Engineer: A lone arginine stands out among the leucines and serines of a mostly helical site on our target, a non-specific lipid-transfer protein from Lamiales.

The target sequence is: MMFCLVITAPPPHAEAAITCARVLSGLSPCLVYLQRGGPVPPSCCDGVRSLNNDAPTTPDVQAACRCIKSLVPSAGANPTFVNSLAGICHVNIPYKYSPSLDCSK

The starting binder, a nanobody, is: QVQLVESGGGLVQSGDSLRLSCTASGRISSIILTGWYRQAPGKRRELVADIMRGVGEDYADSVKGRFTISRDNTKDTVYLQMNSLKPEDTAVYYCNAILAGTLGEYWGKGTQVTVSS

Computed backbone of the complex, before any changes:
């Protein structure tokens, strides 16, 4: 039976569904932690988890990456705290932020 | 606090153009994301276009190619150029802004755009 090709033929549209407005809304509870460190509110981890769930495709992750890359310097967030957040919230995020991160990958 | 004031709405004919302006008072230099939403009677508010610093512009499919968002940081103003207007573009248009330092969200009071056939 030759049905395997159907699964590989119709890729979803390449355009991301996630928006920067969604990213900012999801991360706003994290803001104080991202700026100054200290305790991470439960609402922050809920937001991180929700955003991770809303970005299931590669285009979604790339779009969120671009928004975060602008957010970090604009909000005065500390890159170290940004990178610690996934571990603190127990969310599996497959890449690390850096100022030179290439969001096309 | 930041106040957003829309202007440029009005009554026009199908096929006409309008330019909406949104001027912020207060600490406009801290705006990271700004844009336009619209709400027609009986419908939910929908994103029309926004622009984020360092990222660029995003548009609703229904307005791509007809509407253009732009931002003039020297005047603390965001613009929406609306070309080839259709009766379905009739709505109250709201300016929205999110501040970088607090991620606080602000809305204008809205400006009516009416497109007659």
């Amino acid at each position: 039976m030759m049905f395997c090709l159907v699964i590989t033929a119709p890729p979803p549209h390449a355009e991301a569904a996630i928006t920067c407005a969604r990213v900012l809304s999801g991360l706003s509870p994290c803001l104080v932690y991202l700026q100054r460190g200290g305790p991470v509110p439960p609402s922050c981890c809920d937001g991180v988890r929700s955003l991770n769930n809303d970005a299931p495709t590669t285009p979604d992750v790339q779009a969120a990456c671009r928004c975060i890359k602008s957010l970090v310097p604009s909000a005065g967030a500390n890159p170290t705290f940004v990178n610690s957040l996934a571990g603190i919230c127990h969310v599996n995020i497959p890449y690390k932020y850096s100022p030179s991160l290439d969001c096309s990958k | 606090q930041v106040q957003l004031v829309e202007s440029g709405g009005g009554l026009v004919q199908s096929g006409d153009s309008l330019r909406l302006s949104c001027t912020a008072s207060g600490r406009i230099s801290s705006i990271i994301l700004t844009g336009w939403y619209r709400q027609a009677p009986g419908k939910r508010r929908e994103l029309v276009a926004d622009i984020m610093r360092g990222v660029g512009e995003d548009y609703a499919d229904s307005v791509k190619g007809r509407f253009t968002i732009s931002r003039d940081n020297t005047k603390d103003t965001v613009y929406l150029q609306m070309n080839s207007l259709k009766p379905e573009d009739t709505a109250v248009y709201y300016c929205n802004a999110i501040l970088a330092g607090t991620l606080g969200e602000y809305w204008g009071k809205g400006t009516q755009v009416t497109v007659s056939s």

Analyst: Every structure and outcome here is a computed prediction, plausible but unverified by measurement. Numbering is sequential along each chain, not by an antibody scheme.

Engineer: Consider p.Asp50Ile with p.Gly54Asn in the binder's CDR2. Do they raise, lower, or preserve binding?

Analyst: Asp50 only grazes target Ala21, and Gly54 target Ser70. The mutations sharply lower predicted binding, leaving no reliable pose. Such faint contacts don't explain the loss, and the start remains our working design.

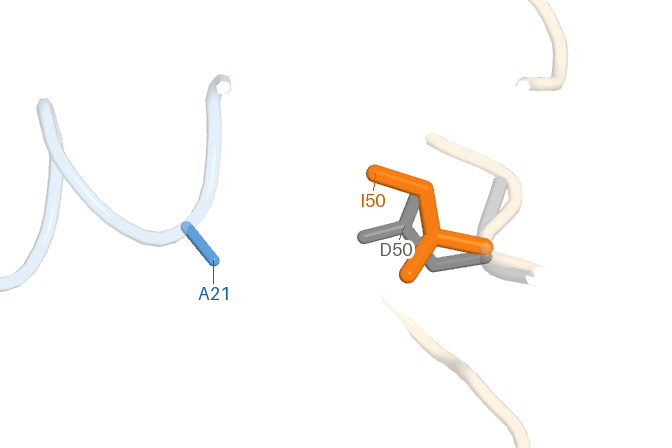
Overlaid on the earlier pose, p.Asp50Ile appears with the old side chain gray, the new one orange and target Ala21 blue. The close-ups each come from a single predicted structure, whose polar contacts are dashed; only those that persist from model to model count as bonds in the text.

Engineer: How would p.Leu33Tyr, p.Asp50Asn and p.Leu103Arg change engagement?

Analyst: Leu33 in CDR1 rests on target Ala21 and Leu24, Asp50 skims Ala21, and Leu103 in CDR3 meets target Leu31 and Leu71. Modelled engagement weakens greatly, with no dependable placement. Polar groups may suit those greasy surfaces poorly.

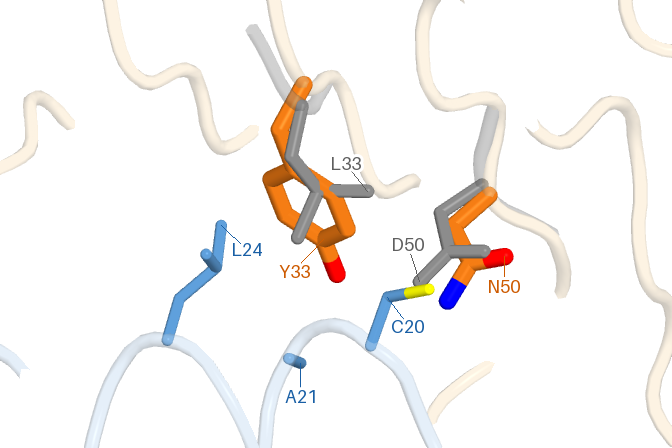
Mutations p.Leu33Tyr and p.Asp50Asn are overlaid on the earlier pose beside target Cys20, Ala21 and Leu24.

Engineer: Would swapping to p.Ala100Tyr with p.Leu103Glu improve our hit?

Analyst: Ala100 lies against target Ser74, and Leu103 against those two leucines. No, it's a predicted setback, and the pose is uncertain. Burying a carboxylate could be costly, though the tyrosine may contribute.

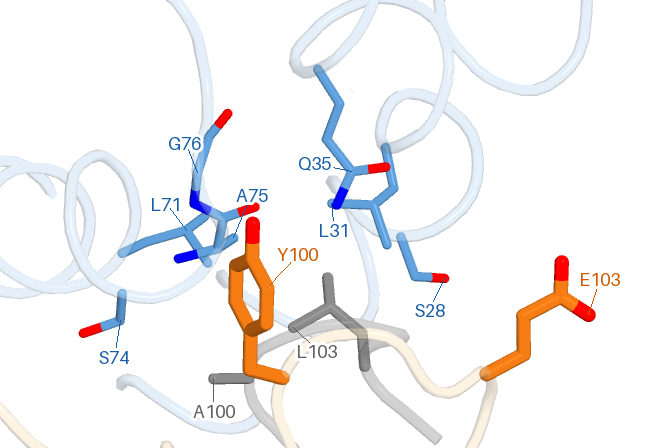
Mutations p.Ala100Tyr and p.Leu103Glu are overlaid on the earlier pose near target Leu31, Leu71 and Ser74.

Engineer: Would I regret ordering p.Ile32Phe, p.Asp58Arg and p.Thr102Phe?

Analyst: Ile32 contacts target Leu71 and Ser74, while Asp58 brushes target Thr19 and Thr102 target Leu31. Probably; expected binding gets much worse. No clear pose emerges, perhaps because the rings crowd the interface.

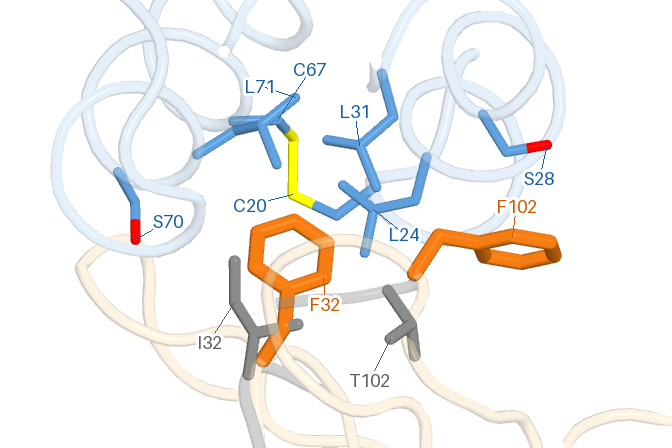
Mutations p.Ile32Phe and p.Thr102Phe are overlaid on the earlier pose near target Leu24, Leu31 and Leu71.

Engineer: Consider p.Leu33Phe with p.Asp58Glu. Does binding rise, fall, or hold?

Analyst: Leu33 covers target Ala21 and Leu24, and Asp58 just reaches target Thr19. Predicted binding falls steeply, without a trustworthy pose. Charge is conserved, so side-chain size or shape is the likelier problem.

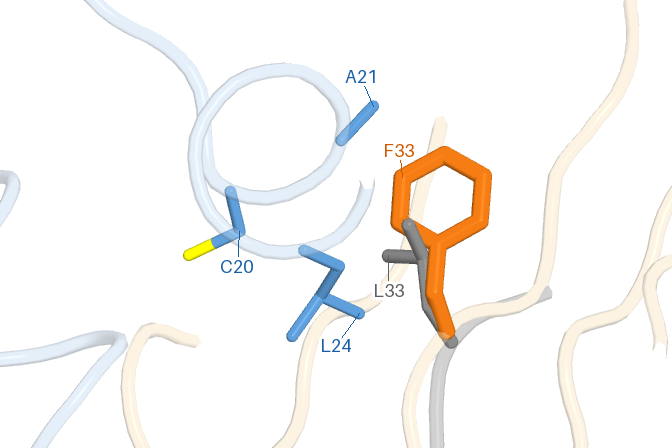
Mutation p.Leu33Phe is overlaid on the earlier pose beside target Cys20, Ala21 and Leu24.

Engineer: How would p.Ile32Thr and p.Gly54Pro change engagement?

Analyst: Ile32 leans on target Leu71 and Ser74, and Gly54 grazes target Ser70. Computed engagement weakens, and placement is unresolved. Threonine sheds hydrophobic surface and proline restricts the backbone; either could matter.

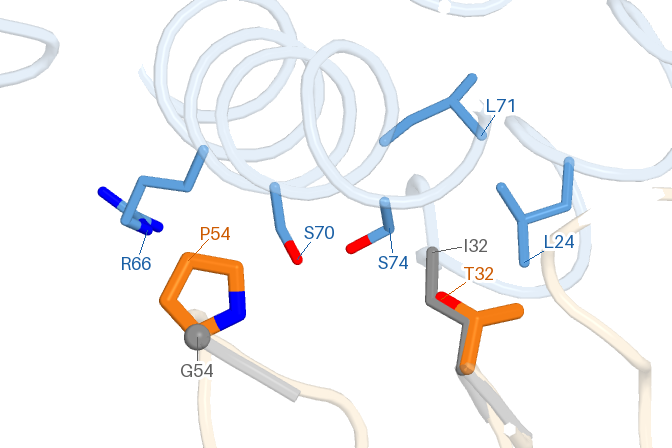
Mutations p.Ile32Thr and p.Gly54Pro are overlaid on the earlier pose near target Ser70, Leu71 and Ser74.

Engineer: Would switching to p.Met52Leu with p.Arg53Lys improve our hit?

Analyst: Met52 touches target Cys20, Leu24 and Cys67. Arg53 makes a backbone hydrogen bond to target Ser70 and also bonds to target Ser74. Yes, it's a predicted improvement, and becomes the working design.

Leu52 now sits against target Arg66, Cys67 and Ser70, while Lys53 rests on Ser74 with a backbone hydrogen bond. Binder Asp50 gains a salt bridge to Arg66, and binder Ile32 and Leu33 reach Leu24 and Cys20, respectively. Binder Ile32 loses target Leu71, Val55 loses Cys20, and Ala100 loses its close fit with Ser74. CDR2 seems to settle more favorably, though neither mutation can claim that alone.

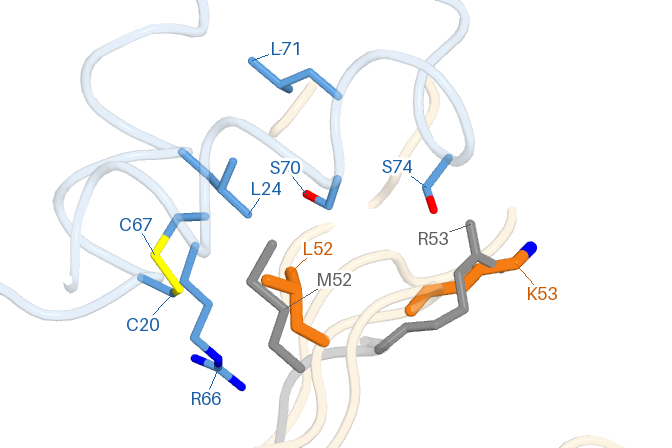
Mutations p.Met52Leu and p.Arg53Lys are shown with target Arg66, Cys67, Ser70 and Ser74.

Engineer: Is p.Val55Asp with p.Ile98Leu something I'd regret ordering?

Analyst: Val55 now contacts target Arg66 and Ser70, and Ile98 target Ala21 and Leu24. Probably; predicted binding gets worse. Asp55 forms a salt bridge with Arg66 and Leu98 adds target Ser25, but binder Leu52 loses Cys67 and Leu103 loses Leu24. The new charge pair may not repay the lost packing.

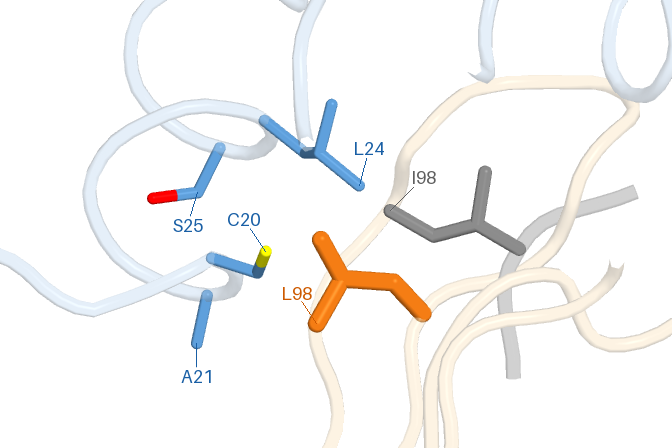
Mutation p.Ile98Leu is shown with target Ala21, Leu24 and Ser25.

Engineer: Consider p.Ile32Val with p.Leu33Phe. Do they raise, lower, or preserve binding?

Analyst: Ile32 meets target Leu24, Ser70 and Ser74, and Leu33 target Cys20, Ala21 and Leu24. They lower expected binding drastically, with no credible pose. All three trials with a ring at binder position 33 fare badly, suggesting limited room, although none isolates it.

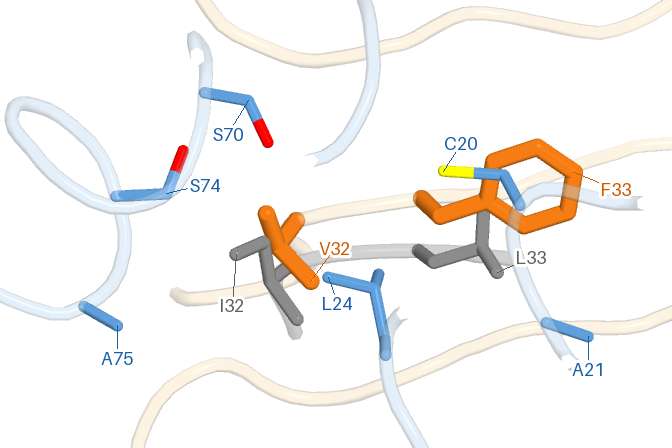
Mutations p.Ile32Val and p.Leu33Phe are shown with target Cys20, Ala21, Leu24 and Ser74.

Engineer: How would p.Gly54Ala and p.Leu103Val change engagement?

Analyst: Gly54 skims target Ser74, while Leu103 spans target Leu24, Ser28, Leu31 and Leu71. Modelled engagement weakens greatly, and the binder has no settled position. Valine may be too short for that patch, or the CDR2 loop may need glycine's flexibility.

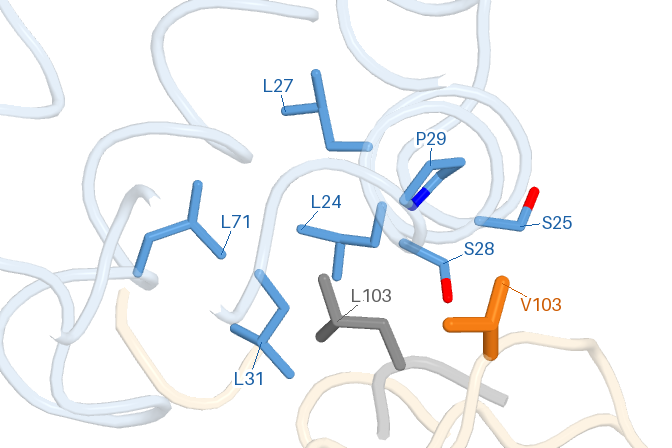
Mutation p.Leu103Val is overlaid on the earlier pose among target Leu24, Ser28, Leu31 and Leu71.

Engineer: Would adopting p.Gly54Thr, p.Val55Ser and p.Ala100Leu improve our hit?

Analyst: Gly54 brushes target Ser74, Val55 rests on target Arg66 and Ser70, and Ala100 grazes target Leu31, Ser74 and Ala75. No, it's a computed setback. Thr54 meets target Pro73 and Ser74, and Leu100 meets Ala75, but Ser55 holds no lasting contact and binder Lys53 lets go of Ser74. Those losses plausibly outweigh the gains.

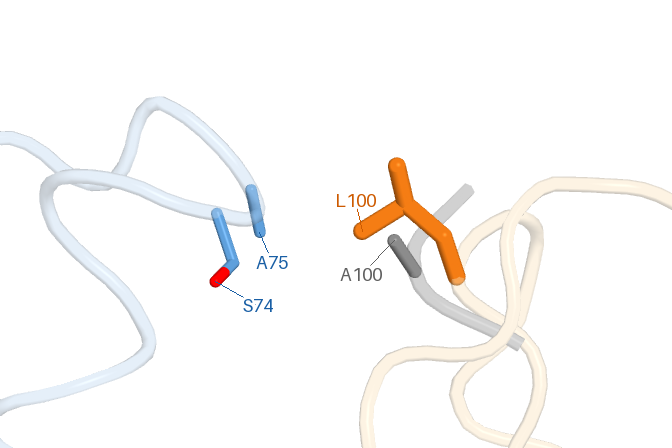
Mutation p.Ala100Leu is shown with target Ser74 and Ala75.

Engineer: Would I regret ordering p.Ile32Tyr with p.Thr102His?

Analyst: Ile32 nestles against target Leu24, Ser70 and Ser74, and Thr102 has a backbone hydrogen bond to target Ser28. Probably; predicted binding is far worse, with no reliable pose. Tyrosine may be too bulky, though histidine could also disturb CDR3.

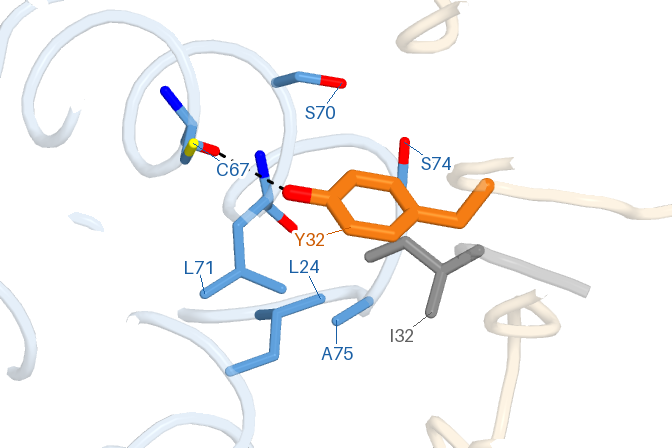
Mutation p.Ile32Tyr is shown with target Leu24, Ser70, Leu71 and Ser74.

Engineer: Consider p.Leu52Met with p.Ile98Leu. Does binding rise, fall, or hold?

Analyst: Leu52 touches target Arg66, Cys67 and Ser70, and Ile98 target Ala21 and Leu24. Expected binding falls sharply, and placement is uncertain. Both positions stay hydrophobic, so shape presumably matters.

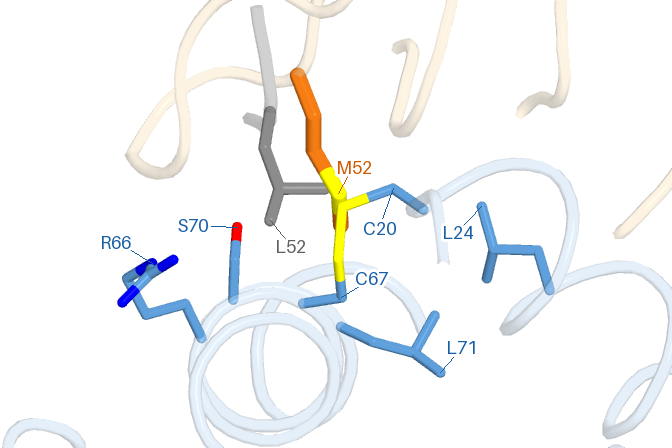
Mutation p.Leu52Met is shown with target Arg66, Cys67 and Ser70.

Engineer: How would p.Gly101Ser and p.Gly104Arg change engagement?

Analyst: Gly101 just reaches target Leu31, and Gly104 has no persistent partner. Predicted engagement strengthens, so both join the working design. Ser101 still only brushes Leu31, Arg104 grazes target Ser28, and binder framework Leu47 gains target Thr19. These modest changes don't clearly explain the benefit.

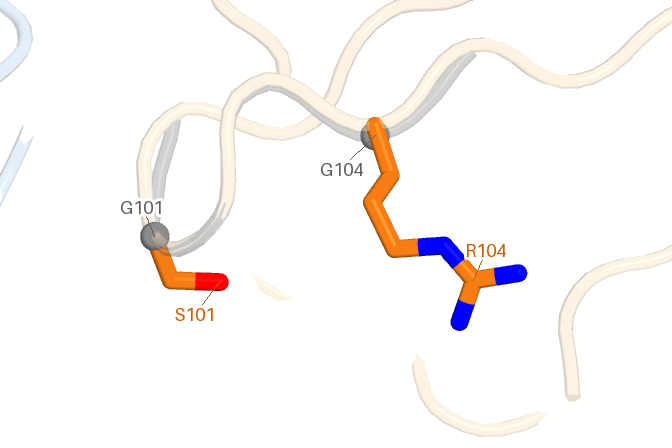
Mutations p.Gly101Ser and p.Gly104Arg are shown with no target residue near enough to draw.

Engineer: Would swapping to p.Ser30Arg with p.Val55Ile improve our hit?

Analyst: Ser30 makes no lasting contact, and Val55 lies on target Arg66 and Ser70. No, it's predicted to be a lateral change, so the working design stays. Arg30 hydrogen-bonds to the backbone of target Ser74, Ile55 keeps valine's partners, and binder Leu47 loses Thr19. Gain and loss may cancel.

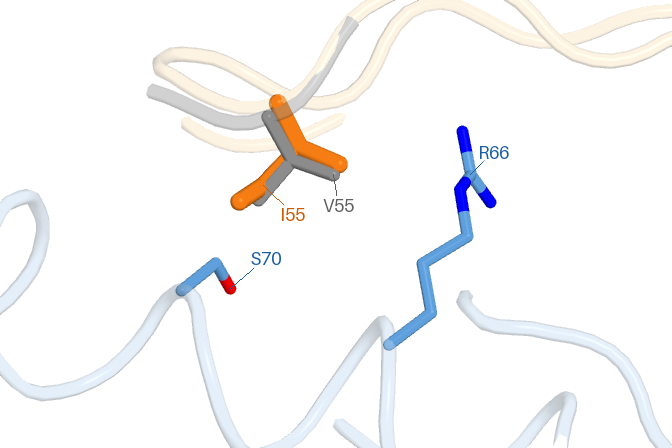
Mutation p.Val55Ile is shown with target Arg66 and Ser70.

Engineer: Would I regret ordering p.Glu57Pro, p.Leu99Glu and p.Arg104Asp?

Analyst: Glu57 skims target Arg66, Arg104 skims target Ser28, and Leu99 has no regular partner. Probably; modelled binding gets worse. None of the replacements holds a contact. Binder Asp50 loses its salt bridge, Leu52 trades Arg66 for target Cys20, and Lys53 loses its hydrogen bond, suggesting an indirect shift of CDR2.

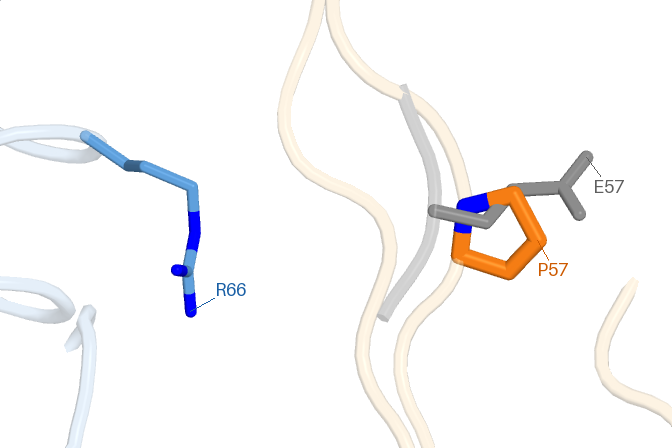
Mutation p.Glu57Pro is shown with target Arg66.

Engineer: Consider p.Ser30Arg, p.Ile31Phe and p.Val55Ile. Do they raise, lower, or preserve binding?

Analyst: Binder Ser30 and Ile31 lack stable contacts, while Val55 meets target Arg66 and Ser70. They raise predicted binding, and all three enter the working design. Ile55 adds target Lys69, binder Ile32 regains target Leu71, and Leu52 adds target Cys20.

Only p.Ile31Phe separates this from the lateral trial, so it makes the difference in this background. Neither Phe31 nor Arg30 steadily touches the target, so the ring may act by shaping CDR1.

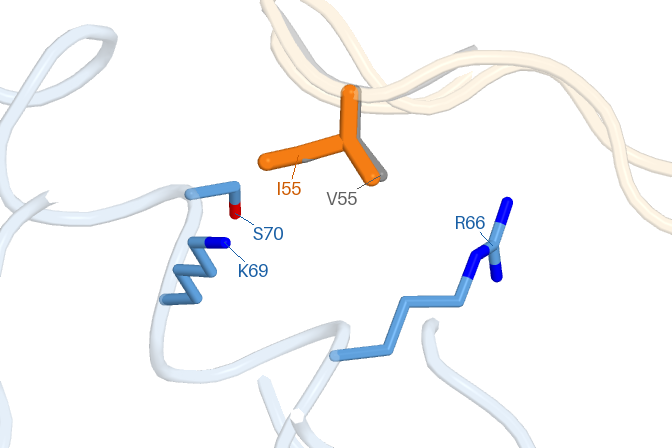
Mutation p.Val55Ile is shown with target Arg66, Lys69 and Ser70.

Engineer: How would p.Asp50Tyr, p.Leu52Ile and p.Leu103Gln change engagement?

Analyst: Asp50 pairs with target Arg66, Leu52 contacts target Cys20, Arg66 and Ser70, and Leu103 covers target Leu24, Leu27, Ser28, Leu31 and Leu71. Computed engagement weakens greatly, leaving no dependable pose. Removing the salt bridge while putting an amide among leucines probably undermines two anchors.

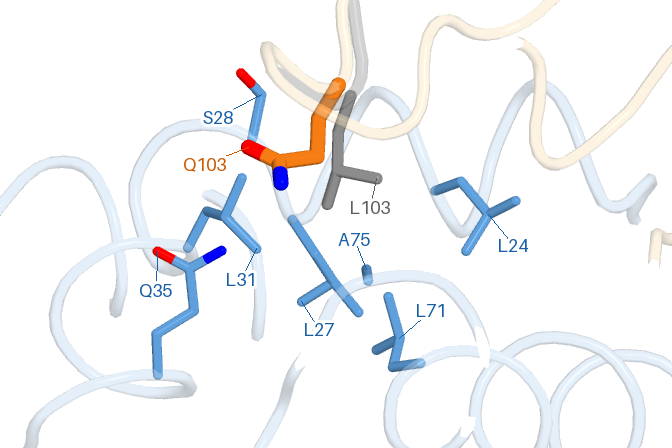
Mutation p.Leu103Gln is overlaid on the earlier pose among target Leu24, Leu27, Leu31 and Leu71.

Engineer: Which design is best overall?

Analyst: The one carrying p.Ser30Arg, p.Ile31Phe, p.Met52Leu, p.Arg53Lys, p.Val55Ile, p.Gly101Ser and p.Gly104Arg. It is predicted to bind far better than the start, with a confidently modelled interface.

Its sequence is: QVQLVESGGGLVQSGDSLRLSCTASGRISRFILTGWYRQAPGKRRELVADILKGIGEDYADSVKGRFTISRDNTKDTVYLQMNSLKPEDTAVYYCNAILASTLREYWGKGTQVTVSS

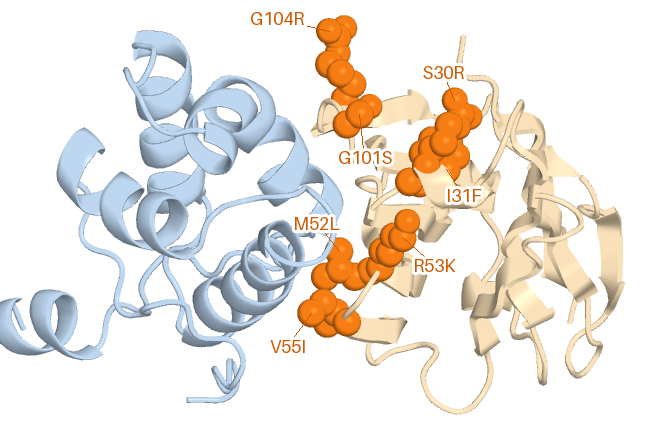
The final complex shows the target in pale blue, the binder in pale orange and side chains that differ from the start as orange spheres.

Engineer: So what does this target want from a binder?

Analyst: The predictions favor aliphatic side chains at binder Ile32, Leu33, Ile98 and Leu103, all gathered around target Leu24, with Leu103 reaching across the neighboring leucines. At target Arg66, they favor a charge partner in binder Asp50 and packing from Leu52 and Ile55. Backbone hydrogen bonds link binder Lys53 to target Ser74, Gly56 to Arg66, and Thr102 to Ser28, while framework Tyr37 and Leu47 meet target Thr19. Binder Phe31, and Ser101 with Arg104, appear to help despite little direct contact.

They disfavor variants with rings at binder positions 32 or 33, shorter or polar residues at 103, or replacements for Asp50 or Gly54. Those warnings all come from combined mutations, so each remains an inference.